Reshaping a minibinder for a 4'-phosphopantetheinyl transferase

The target is a 4'-phosphopantetheinyl transferase superfamily protein from Bacillaceae.

Target sequence: MNRNIISLIDHQIFVDIKEFSIKDCNYLNEIELESWNNKKKHLRNGKDWLVGRVAAKFSIARCLNIKSEEINQIYIQNRSNGAPYYLNGRKEDLVFSISHCNSVGFACSSTSFNNIGCDIEKVRKRHPNFSNYYLGVAEEQIWIEKLENEDRDTILTIAWSCKEACFKCLTNSVEFSEAIKDIKMYPVVNHFFNFFYKNKKGLGYWNKYKGYIISIAVLF

Starting binder: MRLRRRSKDSNKILKIFEKFWDRFWEIFQKKLEKAKNNPELQRIVYNQFTKDFEAFFLILQRGLSGGENGKEALEFFENIDVDSVDKLFEKFR

The predicted pose of the binder on its target:
């Protein structure tokens, strides 16, 4: 599978992962440089913002075939609900999502879906019963059986990340903690999964990156 | 031109997928409701749905990949009655 392009039902999702580099400030426009100068005062939050922003700009550039020397001219702003949106004035069916973890940024974009969500999580140890927070008993058993070659902490992190991606994709008005048990996910082949919430359904994908799990969820 | 041909095929395939997916969902919800007070039966229903959807997903992906196998998979889906989709689950086990 191509690292920067994921094919899902003959539709393409363009992705990018960015590890922190101060030189990536060169991809920022003037508005974003002002934001960076304010956010870098909060060291950790600044790095997270930068990697997420640059990953998003690169994924959008691939999706819209924007030249690398024009990446600084990609404008992203937040909607009133905090969700990012693309500003550049053309009518595009662009959807995209941004996530970051430990100064690693992950973003995905597409013009082929009604919505998209993504997440990046570091694999970590979890108490044996923490899955009760976000997985039903039958749901957890199916994930364990499907991913039998993975250790439990990895499986639980995969499922957690996938639910985060689903939640972002669904744009719910309720809190994640209220929706999390009602979002049901079912693994399929080749790291894909099926999910639904109330009357909405979608597909997702997960993979590994250097001790992290990345995940994507889409609505058709 | 040739890229637009691929886009037309993609729309057709997506429409077929959405119809069968809606039917899979209906069947799954009904089976889960019948099993609502039986955790072991719920696990059996989840496992069965997962396997059936996986088989459907693989056939659909073959149709998306093109070539002779893709044409056969697409023809298979085009000739299936959506209202009979629950009988397909038995064929793919």
């Amino acid at each position: 599978m191509n690292r920067n392009i994921i094919s899902l039902i003959d539709h393409q999702i363009f992705v990018d992962i960015k590890e922190f580099s101060i030189k990536d400030c060169n991809y920022l426009n003037e508005i974003e440089l002002e934001s960076w100068n304010n956010k870098k005062k909060h060291l950790r939050n600044g790095k997270d913002w930068l990697v997420g922003r640059v990953a998003a700009k690169f994924s959008i550039a691939r999706c819209l075939n924007i030249k690398s020397e024009e990446i600084n001219q990609i404008y992203i702003q937040n909607r009133s609900n905090g969700a990012p949106y693309y500003l550049n004035g053309r009518k595009e069916d662009l959807v995209f999502s941004i996530s970051h973890c430990n100064s690693v940024g992950f973003a995905c974009s597409s013009t082929s879906f009604n919505n998209i969500g993504c997440d990046i999580e570091k694999v970590r140890k979890r108490h044996p019963n923490f899955s009760n927070y976000y997985l039903g008993v039958a749901e957890e058993q199916i994930w364990i059986e499907k991913l039998e070659n993975e250790d439990r902490d990895t499986i639980l992190t995969i499922a957690w990340s996938c639910k985060e991606a689903c939640f972002k994709c669904l744009t719910n008005s309720v809190e994640f903690s209220e929706a999390i048990k009602d979002i049901k996910m079912y693994p399929v082949v080749n790291h894909f999964f099926n999910f639904f919430y109330k009357n909405k359904k979608g597909l997702g994908y997960w993979n590994k990156y250097k001790g992290y799990i990345i995940s994507i969820a889409v609505l058709f | 031109m040739r890229l637009r041909r691929r886009s037309k095929d993609s729309n057709k395939i997506l429409k077929i997928f959405e119809k069968f997916w809606d039917r899979f969902w209906e069947i799954f919800q009904k089976k889960l409701e019948k099993a609502k007070n039986n955790p072991e039966l719920q696990r059996i229903v989840y496992n069965q749905f997962t396997k059936d959807f996986e088989a459907f997903f693989l056939i659909l992906q073959r149709g998306l990949s093109g070539g002779e196998n893709g044409k056969e998979a697409l023809e298979f889906f085009e000739n299936i009655d959506v209202d009979s989709v629950d009988k397909l689950f038995e064929k793919f086990r």

All structures and binding effects here are computed predictions, not laboratory measurements.

1. Where does a binder with tyrosine in place of Phe28 and isoleucine in place of Glu54 stand against the starting design? Result: behind it in predicted binding, so the start remains the parent. Originally, Phe28 on the binder's first helix rests on target Tyr186 and Phe196, while Glu54 on the second forms a salt bridge with target Lys146. Isoleucine cannot keep that bridge, a possible cost, but the candidate has no reliable pose in which to check.

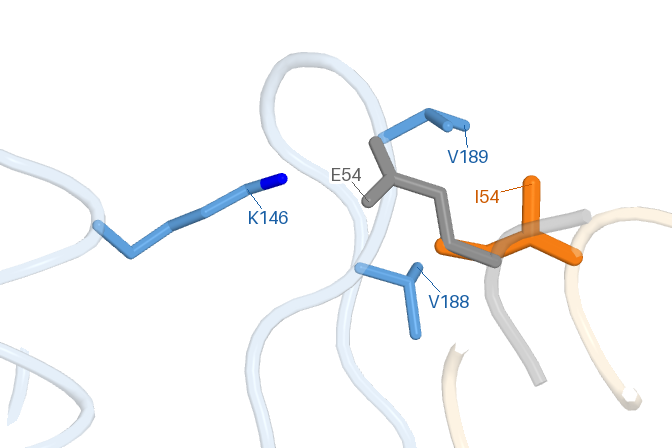
Isoleucine in place of binder Glu54 near Lys146, Val188 and Val189, with the old side chain gray, the new one orange and target residues blue. Each close-up shows one of several predicted models, with close polar atoms joined by dashes; only those that persist from model to model count as bonds in the text.

2. How does binding respond to leucine in place of Glu18 and valine in place of Phe57? Result: predicted affinity rises, and this becomes the parent. Glu18 has no steady partner, whereas leucine meets target Phe220, a natural hydrophobic pairing. Valine gives up Phe57's hold on target Ile9, Val188, Val189 and Phe192. The binder also shifts, bringing its Leu14 against target His11 and its Phe49 against Asn194, so the gain cannot be assigned to either change.

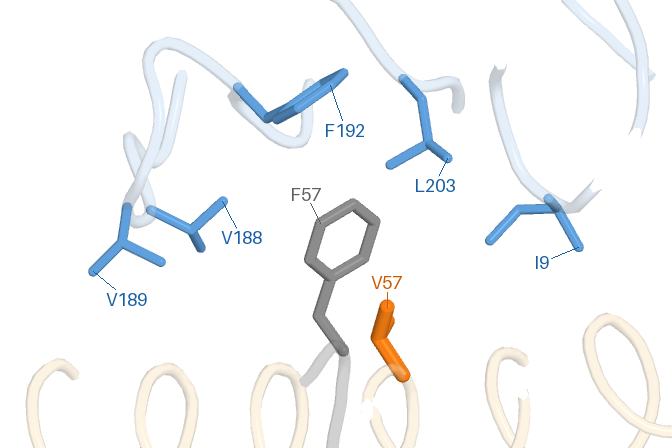
Valine in place of binder Phe57, with target Ile9, Val188, Val189 and Phe192.

3. Do valine in place of Trp25, glutamate in place of Pro39 and alanine in place of Tyr46 make a better or worse binder? Result: neither; predicted binding is comparable, and the parent stays. Valine covers less than tryptophan but keeps target Phe196 and Lys201. Glutamate newly reaches target Val137, and alanine still touches Ile142 and Tyr186. As the pose shifts, binder Phe28 and Phe49 settle onto target Phe196, perhaps offsetting the lost bulk.

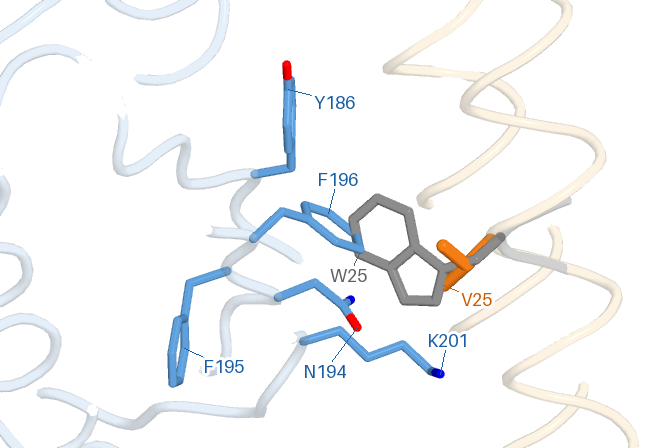
Valine in place of binder Trp25, with target Tyr186, Asn194, Phe196 and Lys201.

4. Should arginine in place of Ser10, together with aspartate in place of Glu54, be avoided? Result: as a pair, yes; predicted binding drops sharply and the parent stands. In the parent, Ser10 hydrogen-bonds to target Asp10, and Glu54 engages target Lys146 and the backbone of Val189. Arginine's charge might suit Asp10, but its bulk may not fit. With no dependable pose, the cause stays open.

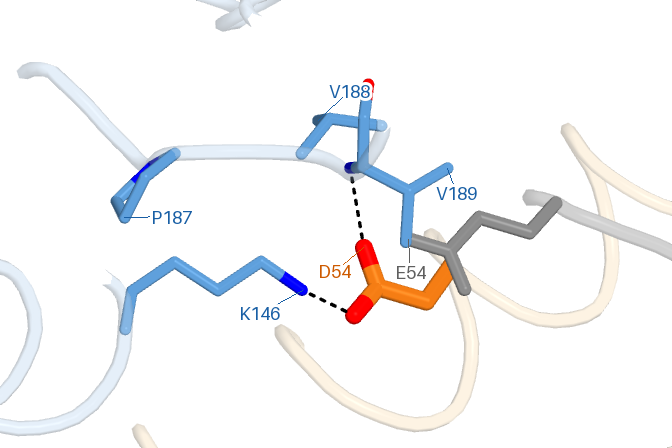
Aspartate in place of binder Glu54, with target Lys146, Val188 and Val189.

5. True or false: glutamine in place of Phe53 and phenylalanine in place of Leu60 cost the binder affinity. Result: true, the predicted loss is large, and both are dropped. The parent's Phe53 lies on target Val188, Asn194 and Leu203, while Leu60 has no steady contact. Polar glutamine probably suits that largely greasy patch poorly, though the model cannot place this candidate with confidence and either change could matter.

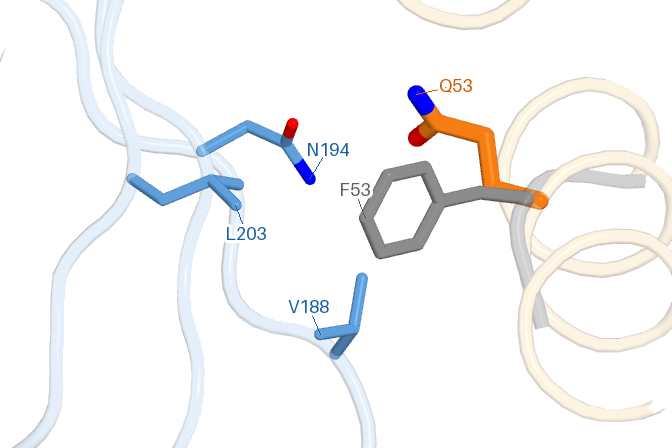
Glutamine in place of binder Phe53, laid onto the parent's pose beside target Val188, Asn194 and Leu203.

6. Would leucine in place of Arg43 and isoleucine in place of Phe53 bind less well than the parent? Result: yes, far less well by prediction, so the parent is kept. On the binder's second helix, leucine removes Arg43's salt bridge to target Glu145. Isoleucine keeps position 53 hydrophobic but replaces a flat ring with a branched chain, which may fit target Val188 and Leu203 badly. No trustworthy pose emerges.

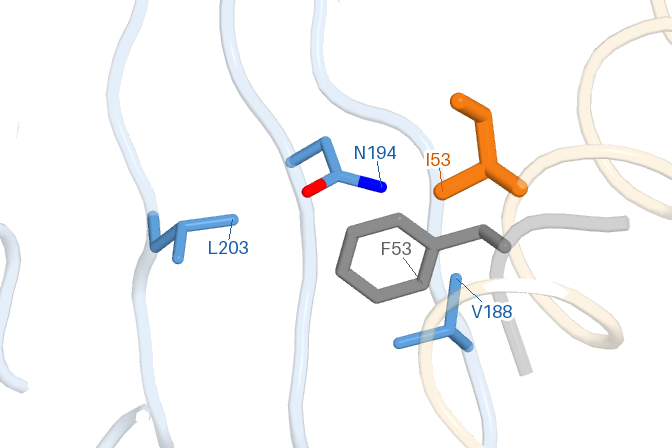
Isoleucine in place of binder Phe53, with target Val188, Asn194 and Leu203.

7. Where do lysine in place of Arg23, aspartate in place of Glu26 and phenylalanine in place of Leu60 leave the binder? Result: far behind the parent in predicted binding, without a reliable pose, and none is kept. None of these binder positions steadily touches the target in the parent, so contacts do not explain the loss. Phe60 also appears in candidate 5, which makes it a suspect and weakens the case against Gln53.

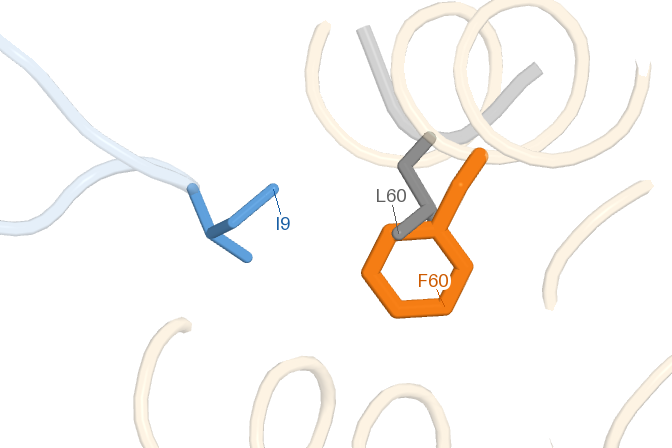
Phenylalanine in place of binder Leu60, with target Ile9.

8. What happens to affinity with glycine in place of Ser10 and methionine in place of Phe53? Result: it is predicted to fall steeply, and the parent carries on. Glycine lacks the hydroxyl for bonding to target Asp10 and tends to loosen helices. Flexible methionine may be a poor substitute for a rigid ring against target Val188 and Leu203. The pose is too uncertain to tell which matters.

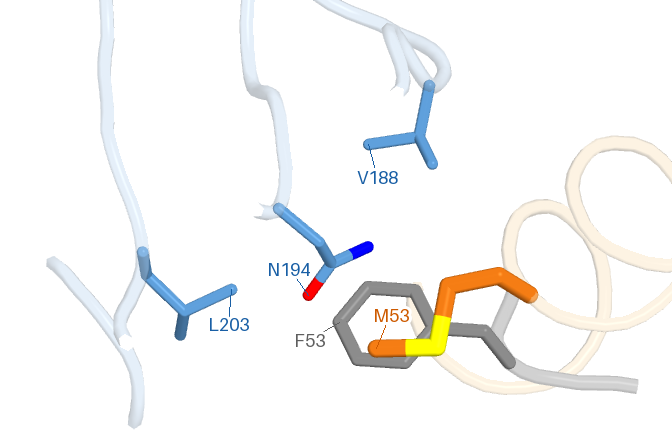
Methionine in place of binder Phe53, with target Val188, Asn194 and Leu203.

9. Is the binder better or worse with tyrosine in place of Trp21 and valine in place of Tyr46? Result: much worse in the prediction, with no dependable pose, so neither is adopted. The parent's Trp21 hydrogen-bonds to target Asn194 and spreads over Lys201, Gly202, Leu203 and Phe220, a fit that smaller tyrosine may not reproduce. Binder position 46, facing target Ile142 and Tyr186, accepts alanine in candidate 3, so suspicion leans toward Tyr21, although valine also suits helices less well.

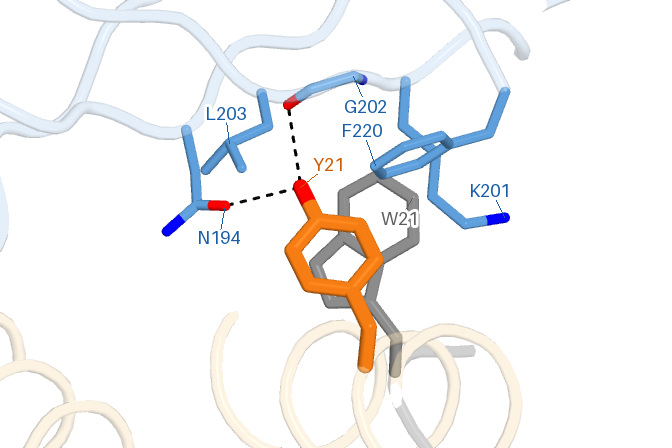
Tyrosine in place of binder Trp21, with target Asn194, Lys201, Gly202, Leu203 and Phe220.

10. Should the combination of glutamine in place of Leu14, methionine in place of Gln29 and tyrosine in place of Val57 be avoided? Result: no, it boosts predicted binding and becomes the parent. Gln14 leaves target Phe220 but keeps His11 and adds a hydrogen bond to the backbone of Asp10. Met29 lays a hydrophobic chain on target Phe196, where glutamine has no steady contact. Tyr57 reaches target Ile9, Val189 and Phe192, as valine does not, and hydrogen-bonds to Asn190. Any of these could help, and the pose shifts too.

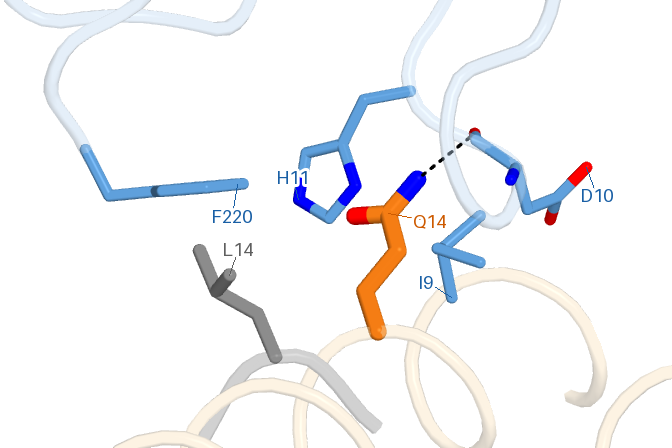
Glutamine in place of binder Leu14, with target Asp10, His11 and Phe220.

11. True or false: tyrosine in place of Trp25, leucine in place of Phe28 and methionine in place of Leu60 sacrifice binding. Result: true, heavily so by prediction, and the parent is retained. The parent's Trp25 and Phe28 share target Tyr186, while Leu60 only grazes target Ile9. Position 25 tolerates valine in candidate 3, so losing the Phe28 ring is a plausible cause, but no reliable pose supports that reading.

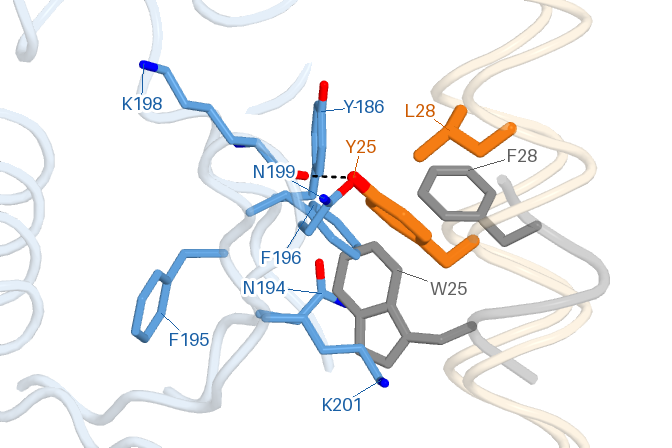
Tyrosine in place of binder Trp25 and leucine in place of Phe28, with target Tyr186, Asn194, Phe196 and Lys201.

12. Would leucine in place of Arg43 and leucine in place of Phe76 weaken binding? Result: no, predicted binding is about the same, and the parent stays. Leu43 loses the bridge to target Glu145 but keeps touching Ile142, and binder Leu32 gains target Tyr186. Position 76, on the third helix, has no steady target contact either way. The bridge looks dispensable, which points toward Ile53 as the trouble in candidate 6.

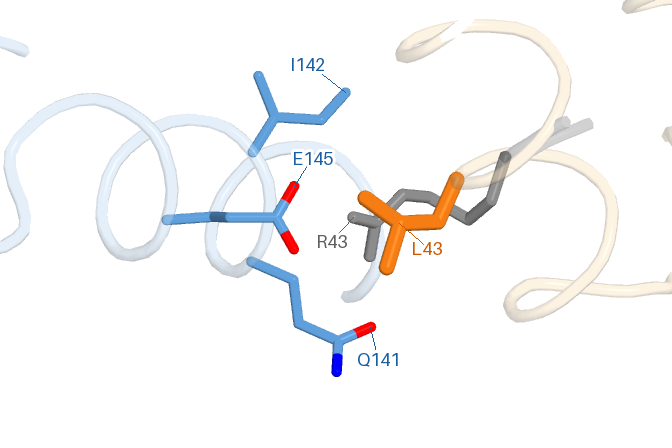
Leucine in place of binder Arg43, with target Gln141, Ile142 and Glu145.

13. How does a candidate with phenylalanine in place of Leu18 and phenylalanine in place of Trp21 compare with the parent? Result: it trails far behind in predicted binding and is set aside, its pose uncertain. Both original residues touch target Phe220. Phe18 may crowd that spot, while Phe21 lacks the ring nitrogen for hydrogen bonding to target Asn194. Together with candidate 9, this suggests that an aromatic ring alone is not enough at position 21.

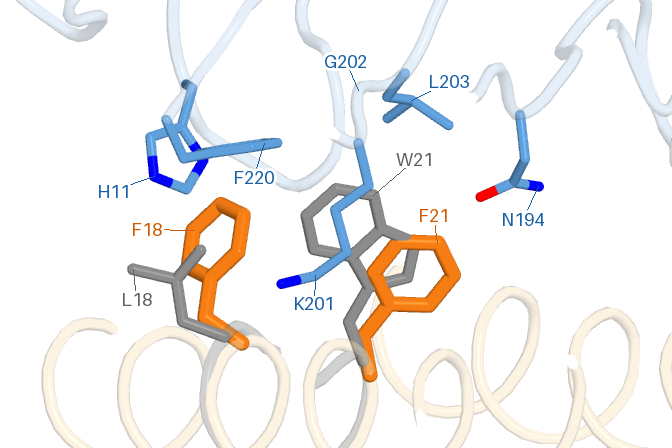
Phenylalanines in place of binder Trp21 and Leu18, laid onto the parent's pose beside target Asn194, Lys201, Leu203 and Phe220.

14. How is affinity affected by leucine in place of Phe28 and alanine in place of Phe53? Result: the prediction drops sharply, and the parent is unchanged. The binder loses one ring from target Tyr186 and another from target Val188, and can no longer be placed with confidence. Smaller side chains probably leave those surfaces poorly covered, though the two effects cannot be separated.

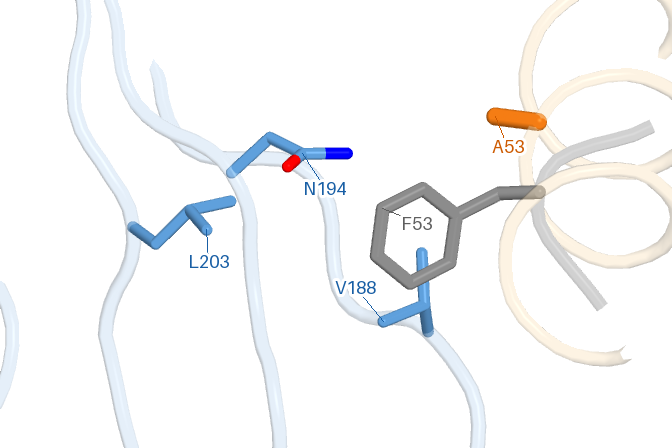
Alanine in place of binder Phe53, with target Val188, Asn194 and Leu203.

15. Do valine in place of Trp25 and aspartate in place of Glu54 give a better or worse binder? Result: a better one by prediction, and the new parent. Here Glu54 merely rests on target Val189, whereas shorter aspartate bonds to its backbone and restores the Lys146 salt bridge. Valine retains target Phe196 and Lys201 and may let its neighbours settle: binder Phe17 and Trp21 regain target Leu203, and Phe28 regains Phe196. Candidate 4's loss may therefore reflect Arg10 or its different parent.

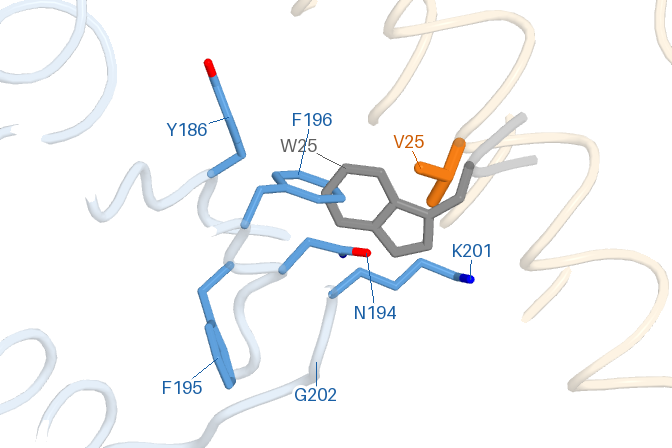
Valine in place of binder Trp25, with target Tyr186, Asn194, Phe196 and Lys201.

16. Are asparagine in place of Asp22 and leucine in place of Arg43 best avoided? Result: no, predicted binding improves and both are kept. Asn22 trades a salt bridge with target Lys201 for a hydrogen bond and close packing. Leu43 gives up the bridge to target Glu145 and settles against Gln141 and Ile142. Snug fit may matter more than charge pairing here. Leu43 brings no gain in candidate 12, so Asn22 or the newer parent may make the difference.

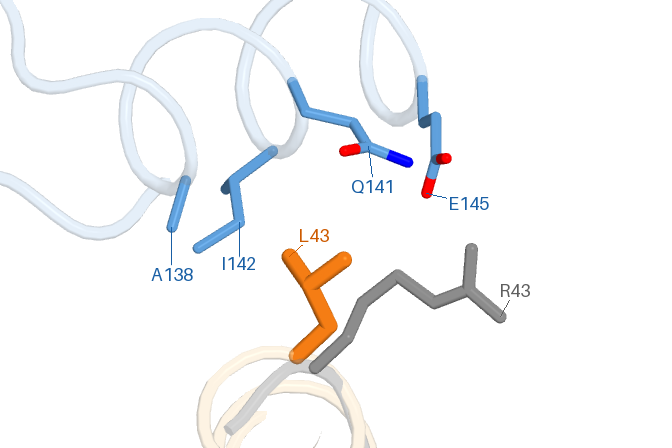
Leucine in place of binder Arg43, with target Gln141, Ile142 and Glu145.

Candidate 16 is the best design overall, predicted to bind far better than the start, with a confidently modelled interface. It carries Gln14, Leu18, Asn22, Val25, Met29, Leu43, Asp54 and Tyr57.

Final binder: MRLRRRSKDSNKIQKIFLKFWNRFVEIFMKKLEKAKNNPELQLIVYNQFTKDFDAFYLILQRGLSGGENGKEALEFFENIDVDSVDKLFEKFR

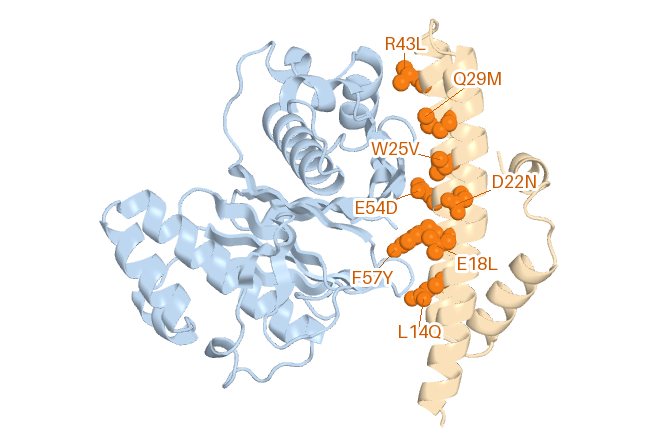
The final complex, with the target pale blue, the binder pale orange and side chains that differ from the start as orange spheres.

What does this target want? The predictions favor hydrophobic cover from two binder helices. On the first, Trp21 spans target Lys201 to Leu203 and bonds to Asn194, Leu18 meets Phe220, and Phe28 covers Tyr186 and Phe196, flanked by smaller Val25 and Met29. On the second, Phe53 sits on target Val188 and Leu203, Tyr57 on Ile9, Val189 and Phe192, and Leu43 on Ile142.

They also favor short or neutral polar side chains around this packing: binder Ser10 and Gln14 at target Asp10, Asn22 at Lys201, and Asp54 at Lys146 and the Val189 backbone. Salt bridges from binder positions 22 and 43 appear optional.

The predictions argue against replacing binder Ser10, Trp21, Phe28, Phe53 or Leu60, or removing the acid at position 54. Every candidate that does so is predicted to bind worse, though each carries other changes too.